# Side-chain replacements in a minibinder against outer membrane lipoprotein e (P4)

The target is outer membrane lipoprotein e (P4) from Pseudomonadota.

Target sequence: MQRLTRGIALLALGCLISGCAPRQPPAATASTAQAQLTSQTVMAVNWMQQSGEISALAYQAFNSAQTSFLQAKARPWMKKAVVVDLDETMIDNSAYAGWQIKHAQPFSEKTWSQWTQAREAKAMPGAVAFSQFVAQHGGRMFYVSNRAQADFAATVDNLKALGFADVTPQSLLLKPTGGSSDKTARFHEVEQQGYDIVVYVGDNLNDFSGEPYHRLNSKRRDFVNRHQGDFGRKYIVLPNPSYGDWEGGLSKDYWPASDEQKLKIRAERIDAWDGK

Starting binder sequence: FLEELFKRMGSPQSPDQLNAQQDIRSLADKIQEKKEEGGTSENKKLILKYQRELFDLIFGKDEPEEAFQEFLKM

The predicted pose of the binder on its target:
């Protein structure tokens, strides 16, 4: 305890205690590290909610996924499956991010569950039609998500109301209670049901493989480069600039960092032209 | 150690941050469970495996082996 605490505690504690100002400006701006972290997502959330480009990219993703699904042949004795992530892949949770921004609220398990229990996520453009296409052409959809088991019924209701195919207890694989957010065990569960996963769709490299899982961004980019030919084919990626495992990839210290240290890491990791 | 870490960690800002914190807690719980079951050869192997995974989550996979050995001294 004491020896390890020196590394982590010094980084987190030093940031939290030093630099405290005796007086803060009026509340119109983010005066706390937590509110600042949330406010830094505004442009990303605007882009995800409002841009035509996210719709075009979503259609490109699902058009590519459809082509790859049709061209793929399953291994002998196996049926074709498509594995997809939910959040920011098949369904849009940007209204929760908007609530965080407007109310200066952190993410929390409680409020995230309240949002999922509301059953208000909308489908990404092309997502429902893609799921139905797979089911109609001899494939099976599997939804592999790190949503909690407690949100299973709400997630089923939301997906069915939107018209997603193959929403069942066998095909909707949420994060096991007390289990890992690494999806590879659940990919194996799909294969153990007799399916060959011929296409993956996601917004996080971890949706495709355990190799980039919780790695620095340089290692995550190395994974992408080694699999260059798979992207747009076996691996179909949608953008998510508002959050993801790429945040932890900014620094080995990011996940255990305090809110103030996270702000410092975000700023320090910007590669900047010197203006000349 | 782990309770102090959780107290110092910032609030999650995203589902991915929440999942990372939950993964740390889940591994910590597994280590404690196996320690309470006793020091069989199999339990010692599992504890070391979980300790490696926990270290990798907190500090990253690119740390030198010496850092991991310091971590084991908890």
């Amino acid at each position: 305890m004491q020896r390890l605490t020196r590394g982590i505690a010094l980084l987190a504690l030093g940031c939290l205690i030093s630099g405290c100002a005796p007086r803060q400006p009026p509340a119109a701006t983010a005066s706390t590290a937590q509110a600042q972290l949330t406010s830094q997502t505004v442009m990303a959330v605007n882009w995800m909610q409002q841009s035509g480009e996210i719709s075009a990219l979503a259609y490109q993703a699902f058009n590519s996924a459809q082509t790859s699904f049709l061209q793929a042949k399953a291994r002998p004795w196996m049926k074709k499956a498509v594995v997809v992530d939910l959040d920011e892949t098949m369904i849009d949770n940007s209204a929760y991010a908007g609530w965080q921004i407007k109310h200066a609220q952190p993410f929390s398990e409680k409020t995230w569950s309240q949002w999922t229990q509301a059953r208000e996520a909308k489908a990404m453009p092309g997502a429902v039609a893609f799921s139905q296409f797979v089911a109609q052409h001899g494939g099976r959809m599997f939804y592999v998500s790190n949503r909690a088991q407690a949100d299973f019924a709400a997630t089923v209701d939301n997906l069915k109301a939107l018209g997603f195919a193959d929403v069942t207890p066998q095909s909707l694989l949420l994060k096991p209670t007390g289990g890992s957010s690494d999806k590879t065990a659940r990919f194996h569960e799909v294969e153990q049901q007799g399916y060959d996963i011929v296409v993956y769709v996601g917004d996080n490299l971890n949706d495709f493989s355990g190799e980039p899982y919780h790695r620095l961004n340089s290692k995550r980019r190395d994974f992408v480069n080694r699999h260059q030919g798979d992207f747009g084919r076996k691996y179909i990626v949608l953008p998510n600039p508002s959050y993801g495992d790429w945040e932890g990839g900014l620094s080995k210290d990011y996940w255990p960092a305090s809110d103030e240290q996270k702000l410092k890491i975000r700023a320090e990791r910007i590669d900047a032209w010197d203006g000349k | 150690f782990l309770e102090e870490l959780f107290k110092r960690m910032g609030s999650p800002q995203s589902p991915d941050q929440l999942n990372a914190q939950q993964d740390i807690r889940s591994l910590a719980d597994k280590i404690q469970e196996k320690k309470e079951e006793g020091g069989t050869s199999e339990n010692k192997k599992l504890i070391l495996k979980y300790q490696r995974e926990l270290f990798d989550l907190i500090f990253g996979k690119d740390e030198p082996e010496e850092a991991f050995q310091e971590f084991l001294k908890m």

All structures and outcomes described here are computed predictions, not measurements.

## 1. Binder positions 10, 57 and 73

With p.Gly10Lys, p.Leu57Tyr and p.Lys73Gln, the modelled interface is essentially unchanged from the parent, the best design so far, which is retained. Tyr57, in helix 3, rests against target His214 as leucine does, so its ring finds no new partner. Neither loop residue Lys10 nor Gln73 in helix 4 holds a lasting contact.

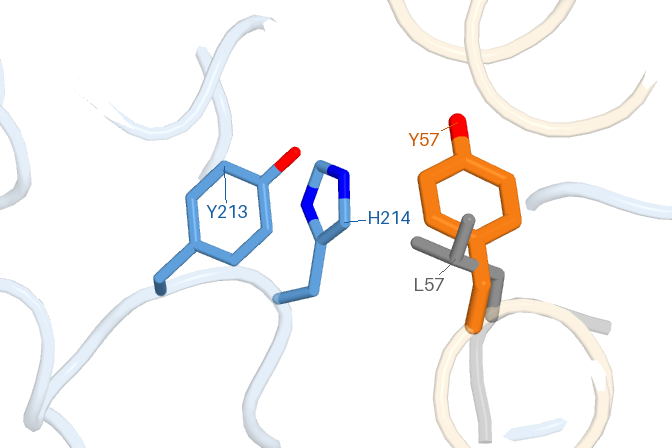
p.Leu57Tyr beside target Tyr213 and His214, with the old side chain gray, the new one orange and target residues blue. Dashes in these pictures mark polar contacts in a single prediction; the discussion ignores those that don't recur across predictions.

## 2. Binder positions 11 and 59

This step, p.Ser11Thr with p.Phe59Tyr, leaves the modelled interface about level and is not kept. In the first loop, threonine preserves serine's hydrogen bond to target Gln34, adds packing there and bonds through its backbone to target Asp259, without evident benefit. Residue 59 only grazes target Lys252 either way.

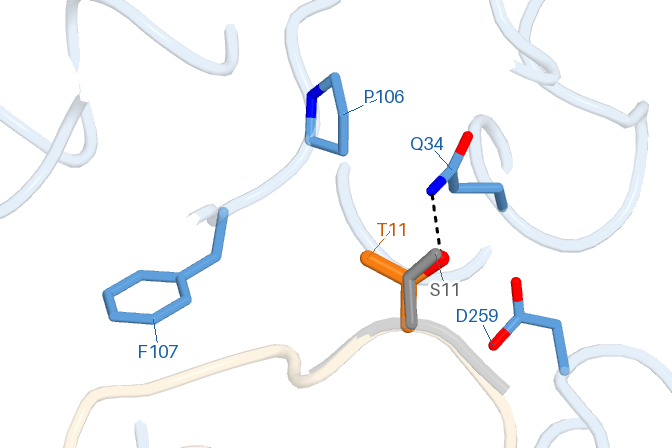
p.Ser11Thr with target Gln34, Pro106, Phe107 and Asp259.

## 3. Binder positions 19 and 73

The replacements p.Asn19Trp and p.Lys73Asn make little difference to the modelled interface, and the parent stays. In helix 2, tryptophan exchanges a hydrogen bond to target Lys175 for packing and a backbone-directed bond at target Asn146, plausibly an even trade. Residue 73 remains unengaged.

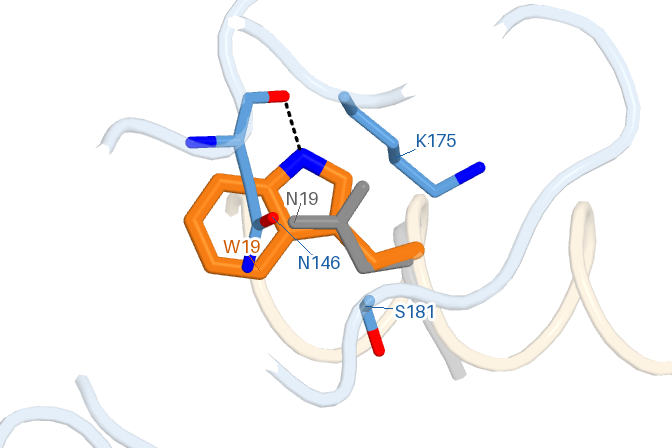
p.Asn19Trp with target Asn146, Lys175 and Ser181.

## 4. Binder positions 8 and 58

The modelled interface deteriorates under p.Arg8Phe and p.Ile58Trp, which are discarded. In the parent, Arg8 of helix 1 merely brushes target Ser258, and Ile58 of helix 3 brushes target Lys252 and Pro256. The variant cannot be placed reliably, so contacts offer no explanation.

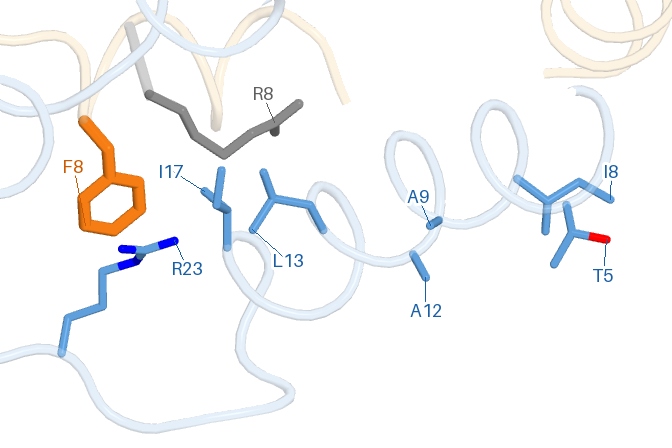
p.Arg8Phe with target Thr5, Ile8, Ala9, Ala12, Leu13, Ile17 and Arg23.

## 5. Binder positions 16 and 18

On introducing p.Asp16Met and p.Leu18Tyr, the modelled interface improves, and this design becomes the parent. Both lie in helix 2. Methionine gives up aspartate's hydrogen bonds to target Asn204 and the Asp245 backbone, and packs against target Gly244, Asp245 and Trp255. A neutral chain may suit this acidic and aromatic site better than a carboxylate. Tyr18 keeps leucine's packing on target Phe107 and Glu109 and adds a hydrogen bond to the latter. Either replacement could be responsible.

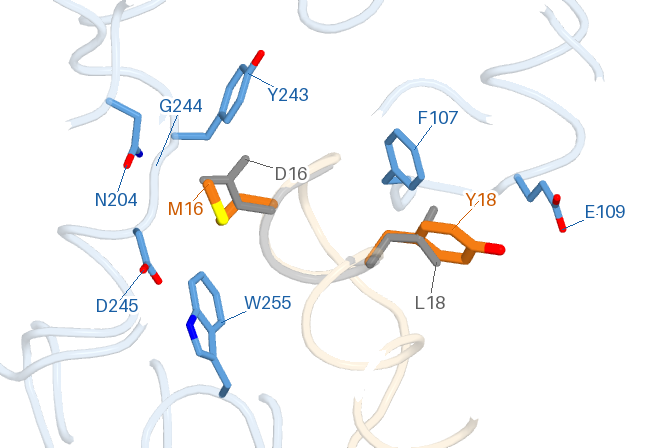
p.Asp16Met and p.Leu18Tyr with target Phe107, Glu109, Asn204, Tyr243, Gly244, Asp245 and Trp255.

## 6. Binder positions 20 and 30

With p.Ala20Tyr and p.Lys30Leu, the modelled interface improves greatly, and both are carried forward. Alanine touches only target Trp255, whereas tyrosine also reaches His214, probably filling space between helix 2 and these two rings. Leu30 forfeits lysine's hydrogen bond to the target Gly178 backbone, while binder Arg8 gains one to the target Pro256 backbone. The contacts point to Tyr20, but its effect is not isolated.

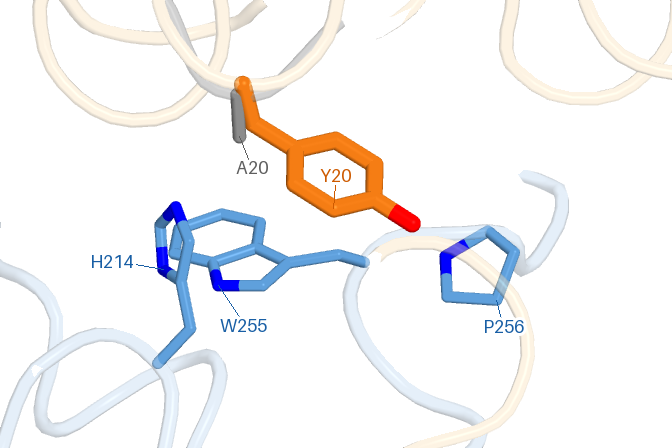
p.Ala20Tyr with target His214, Trp255 and Pro256.

## 7. Binder positions 11, 26 and 62

Combining p.Ser11Ile, p.Ser26Gly and p.Asp62Asn makes the modelled interface deteriorate sharply, so the parent stands. Ile11 still lies against target Pro106, but neutral Asn62 loses the loop's salt bridge to target Arg215. Gly26 has little contact with target Gly178 and may also loosen helix 2.

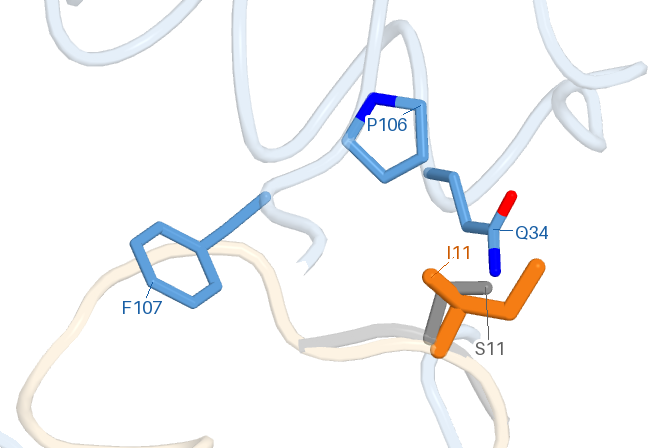
p.Ser11Ile with target Gln34, Pro106 and Phe107.

## 8. Binder positions 12 and 62

After p.Pro12Leu and p.Asp62Ser, the modelled interface deteriorates and both are dropped. Leu12 retains proline's packing and backbone hydrogen bond with target Phe107, although it presumably stiffens the loop less. Ser62 cannot sustain the salt bridge to target Arg215, and binder Arg8 also loses its contacts.

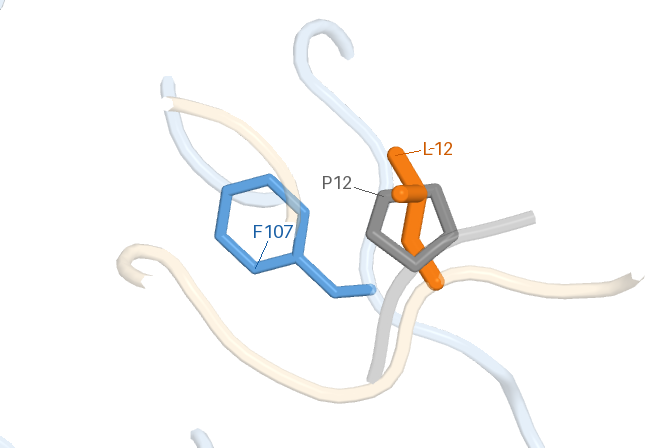
p.Pro12Leu with target Phe107.

## 9. Binder positions 22 and 23

The pair p.Gln22Glu and p.Asp23Pro causes a severe deterioration of the modelled interface and is not adopted. No dependable pose emerges. In the parent, Gln22 only skims target Lys175, whereas Asp23 forms a salt bridge with it and hydrogen bonds to target Ser181 and Tyr213. Proline cannot reproduce this network and probably distorts helix 2.

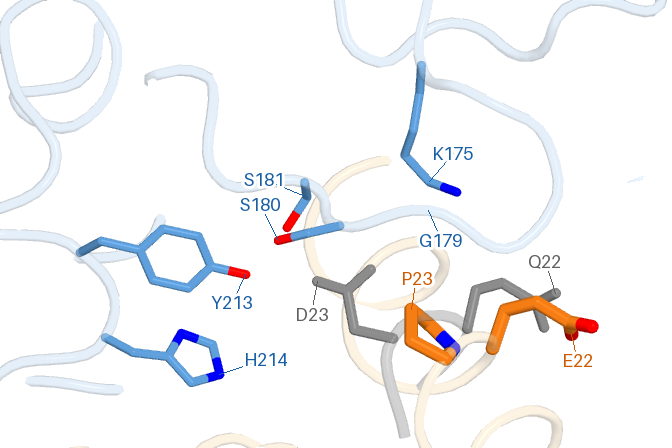
p.Asp23Pro and p.Gln22Glu with target Lys175, Gly179, Ser180, Ser181, Tyr213 and His214.

## 10. Binder positions 8 and 20

Given p.Arg8Thr and p.Tyr20Phe, the modelled interface deteriorates, leaving the parent in place. Threonine still touches target Ser258 but lacks arginine's hydrogen bond to the Pro256 backbone, probably for want of reach. Phe20 keeps its packing on target His214 and Trp255, although a cost from losing the hydroxyl cannot be excluded.

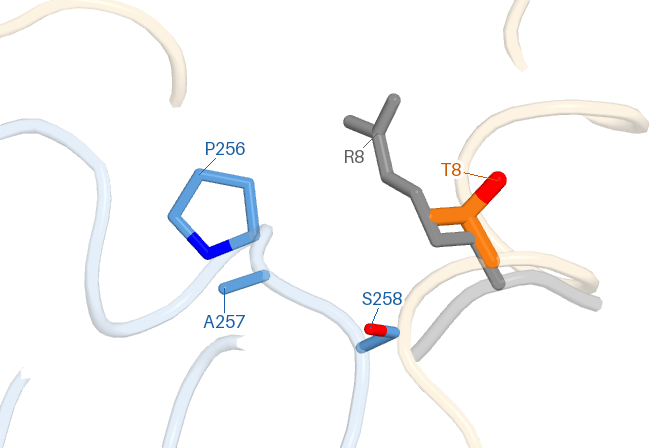
p.Arg8Thr with target Pro256, Ala257 and Ser258.

## 11. Binder positions 8 and 9

The step to p.Arg8Leu and p.Met9Arg sees the modelled interface deteriorate markedly and is abandoned. Leu8 disengages, Arg9 replaces methionine's packing on target Pro256 with glancing contacts, and binder Leu5 leaves that proline too. Helix 1 appears to need a nonpolar face against this ring, with a hydrogen bond donor alongside.

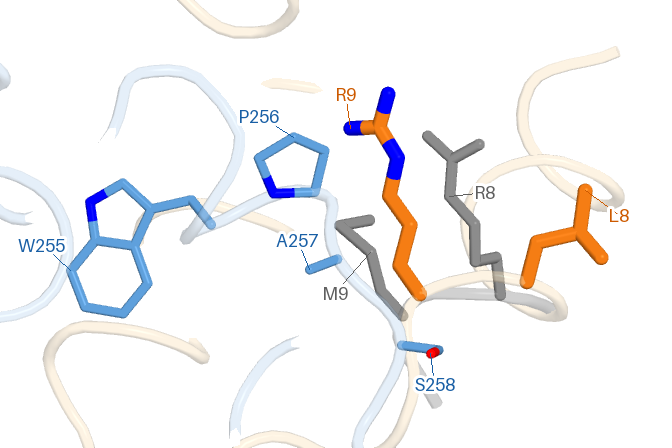
p.Met9Arg and p.Arg8Leu with target Trp255, Pro256, Ala257 and Ser258.

## 12. Binder positions 12 and 22

With p.Pro12Glu and p.Gln22Trp, the modelled interface deteriorates steeply, and neither is kept. Glu12 maintains the contacts with target Phe107, while Trp22 newly packs on target Lys175 and Thr177 and bonds to the Gly179 backbone. However, the binder shifts, and its Leu5 and Arg8 lose hold around target Pro256, which may outweigh those gains.

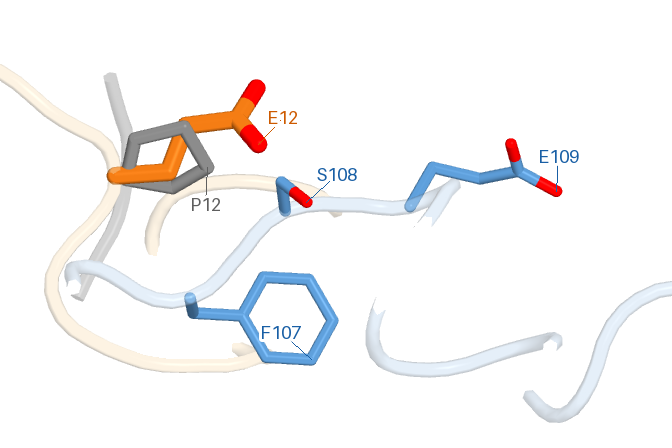
p.Pro12Glu with target Phe107, Ser108 and Glu109.

## 13. Binder positions 16 and 63

A large deterioration of the modelled interface follows p.Met16Phe and p.Glu63Asp, so the parent persists. Phenylalanine adds target His214 and Tyr243 to methionine's partners, but its rigid ring may fit less comfortably. The shorter Asp63 scarcely reaches target Lys252, and binder Asn19 loses its hydrogen bond to target Lys175.

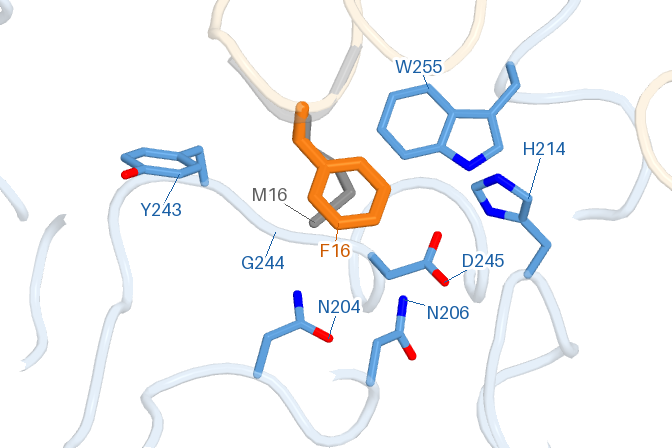
p.Met16Phe with target Asn204, Asn206, His214, Tyr243, Gly244, Asp245 and Trp255.

## 14. Binder positions 57 and 62

When p.Leu57Asn accompanies p.Asp62Pro, the modelled interface deteriorates, and the variant is set aside. Asn57 stays on target His214 and adds a hydrogen bond to Arg215. Pro62 trades the salt bridge with that arginine for packing on target Lys252, and the binder moves. The new contacts apparently do not compensate.

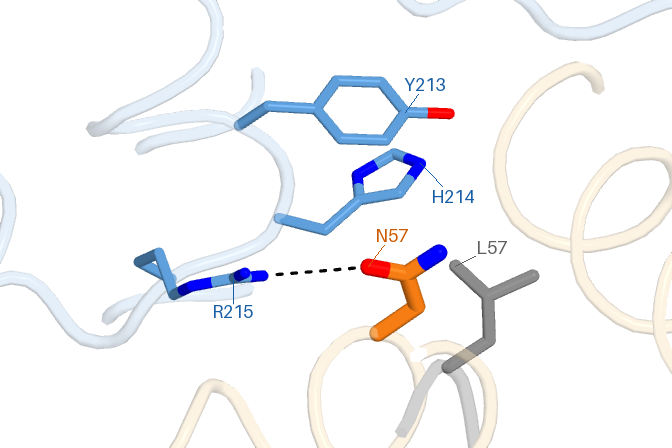
p.Leu57Asn with target Tyr213, His214 and Arg215.

## 15. Binder positions 18, 59 and 61

Under p.Tyr18Leu, p.Phe59Val and p.Lys61Arg, the modelled interface improves, and all three are retained. Like lysine, loop residue Arg61 packs on target Arg215, but it also donates hydrogen bonds to the backbone of target Gly210, Glu211 and Tyr213. These plausibly outweigh the closeness of two positive charges, although the replacement is not tested alone. Val59 remains peripheral. The restored Leu18 packs on target Phe107 and Glu109, suggesting that tyrosine's hydrogen bond is dispensable.

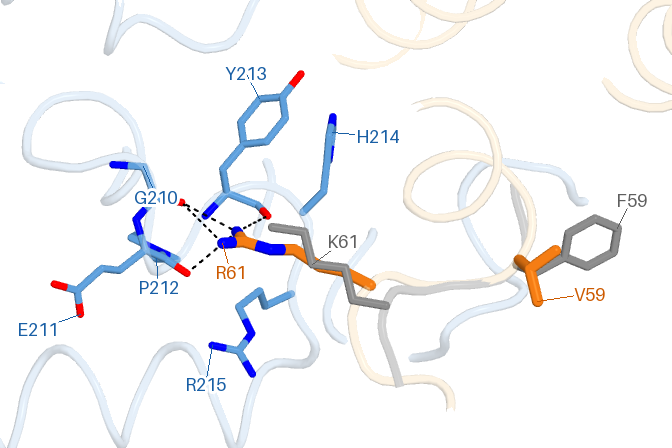
p.Lys61Arg and p.Phe59Val with target Gly210, Glu211, Pro212, Tyr213, His214 and Arg215.

## What the predictions favor

The best design comes from step 15 and carries p.Asp16Met, p.Ala20Tyr, p.Lys30Leu, p.Phe59Val and p.Lys61Arg. Its modelled interface is confidently predicted and greatly improved over the start.

Final binder sequence: FLEELFKRMGSPQSPMQLNYQQDIRSLADLIQEKKEEGGTSENKKLILKYQRELFDLIVGRDEPEEAFQEFLKM

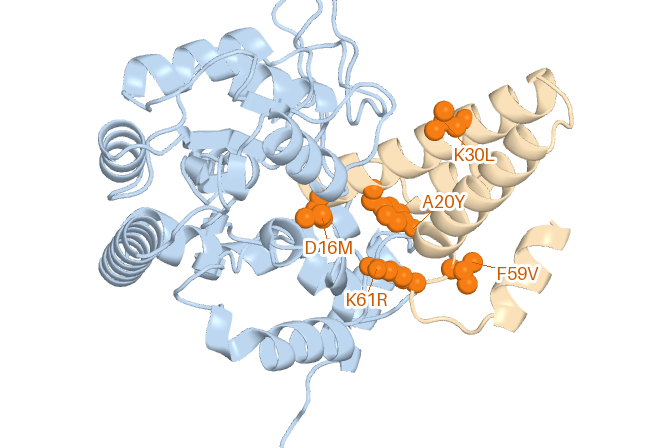
The final complex, with the target pale blue, the binder pale orange and side chains that differ from the start as orange spheres.

Since replacements are always combined, individual preferences remain inferences. In binder helix 2, the predictions favor flexible, nonpolar Met16 and aromatic Tyr20 against target Trp255, Pro15 and Leu18 against target Phe107, and acidic Asp23 at target Lys175, Ser181 and Tyr213. In helix 1, they favor nonpolar Leu5 and Met9 on target Pro256, with Arg8 bonding to its backbone. In the loop after helix 3, they favor Arg61 as a donor to the target backbone and Asp62 as the charge partner of target Arg215.

Every step that removes binder Arg8, Pro12 or Asp62 is predicted to fare worse, as are the combinations containing Arg9, Phe16, Pro23 or Gly26. These changes are best avoided, and extra contacts alone do not ensure a better modelled interface.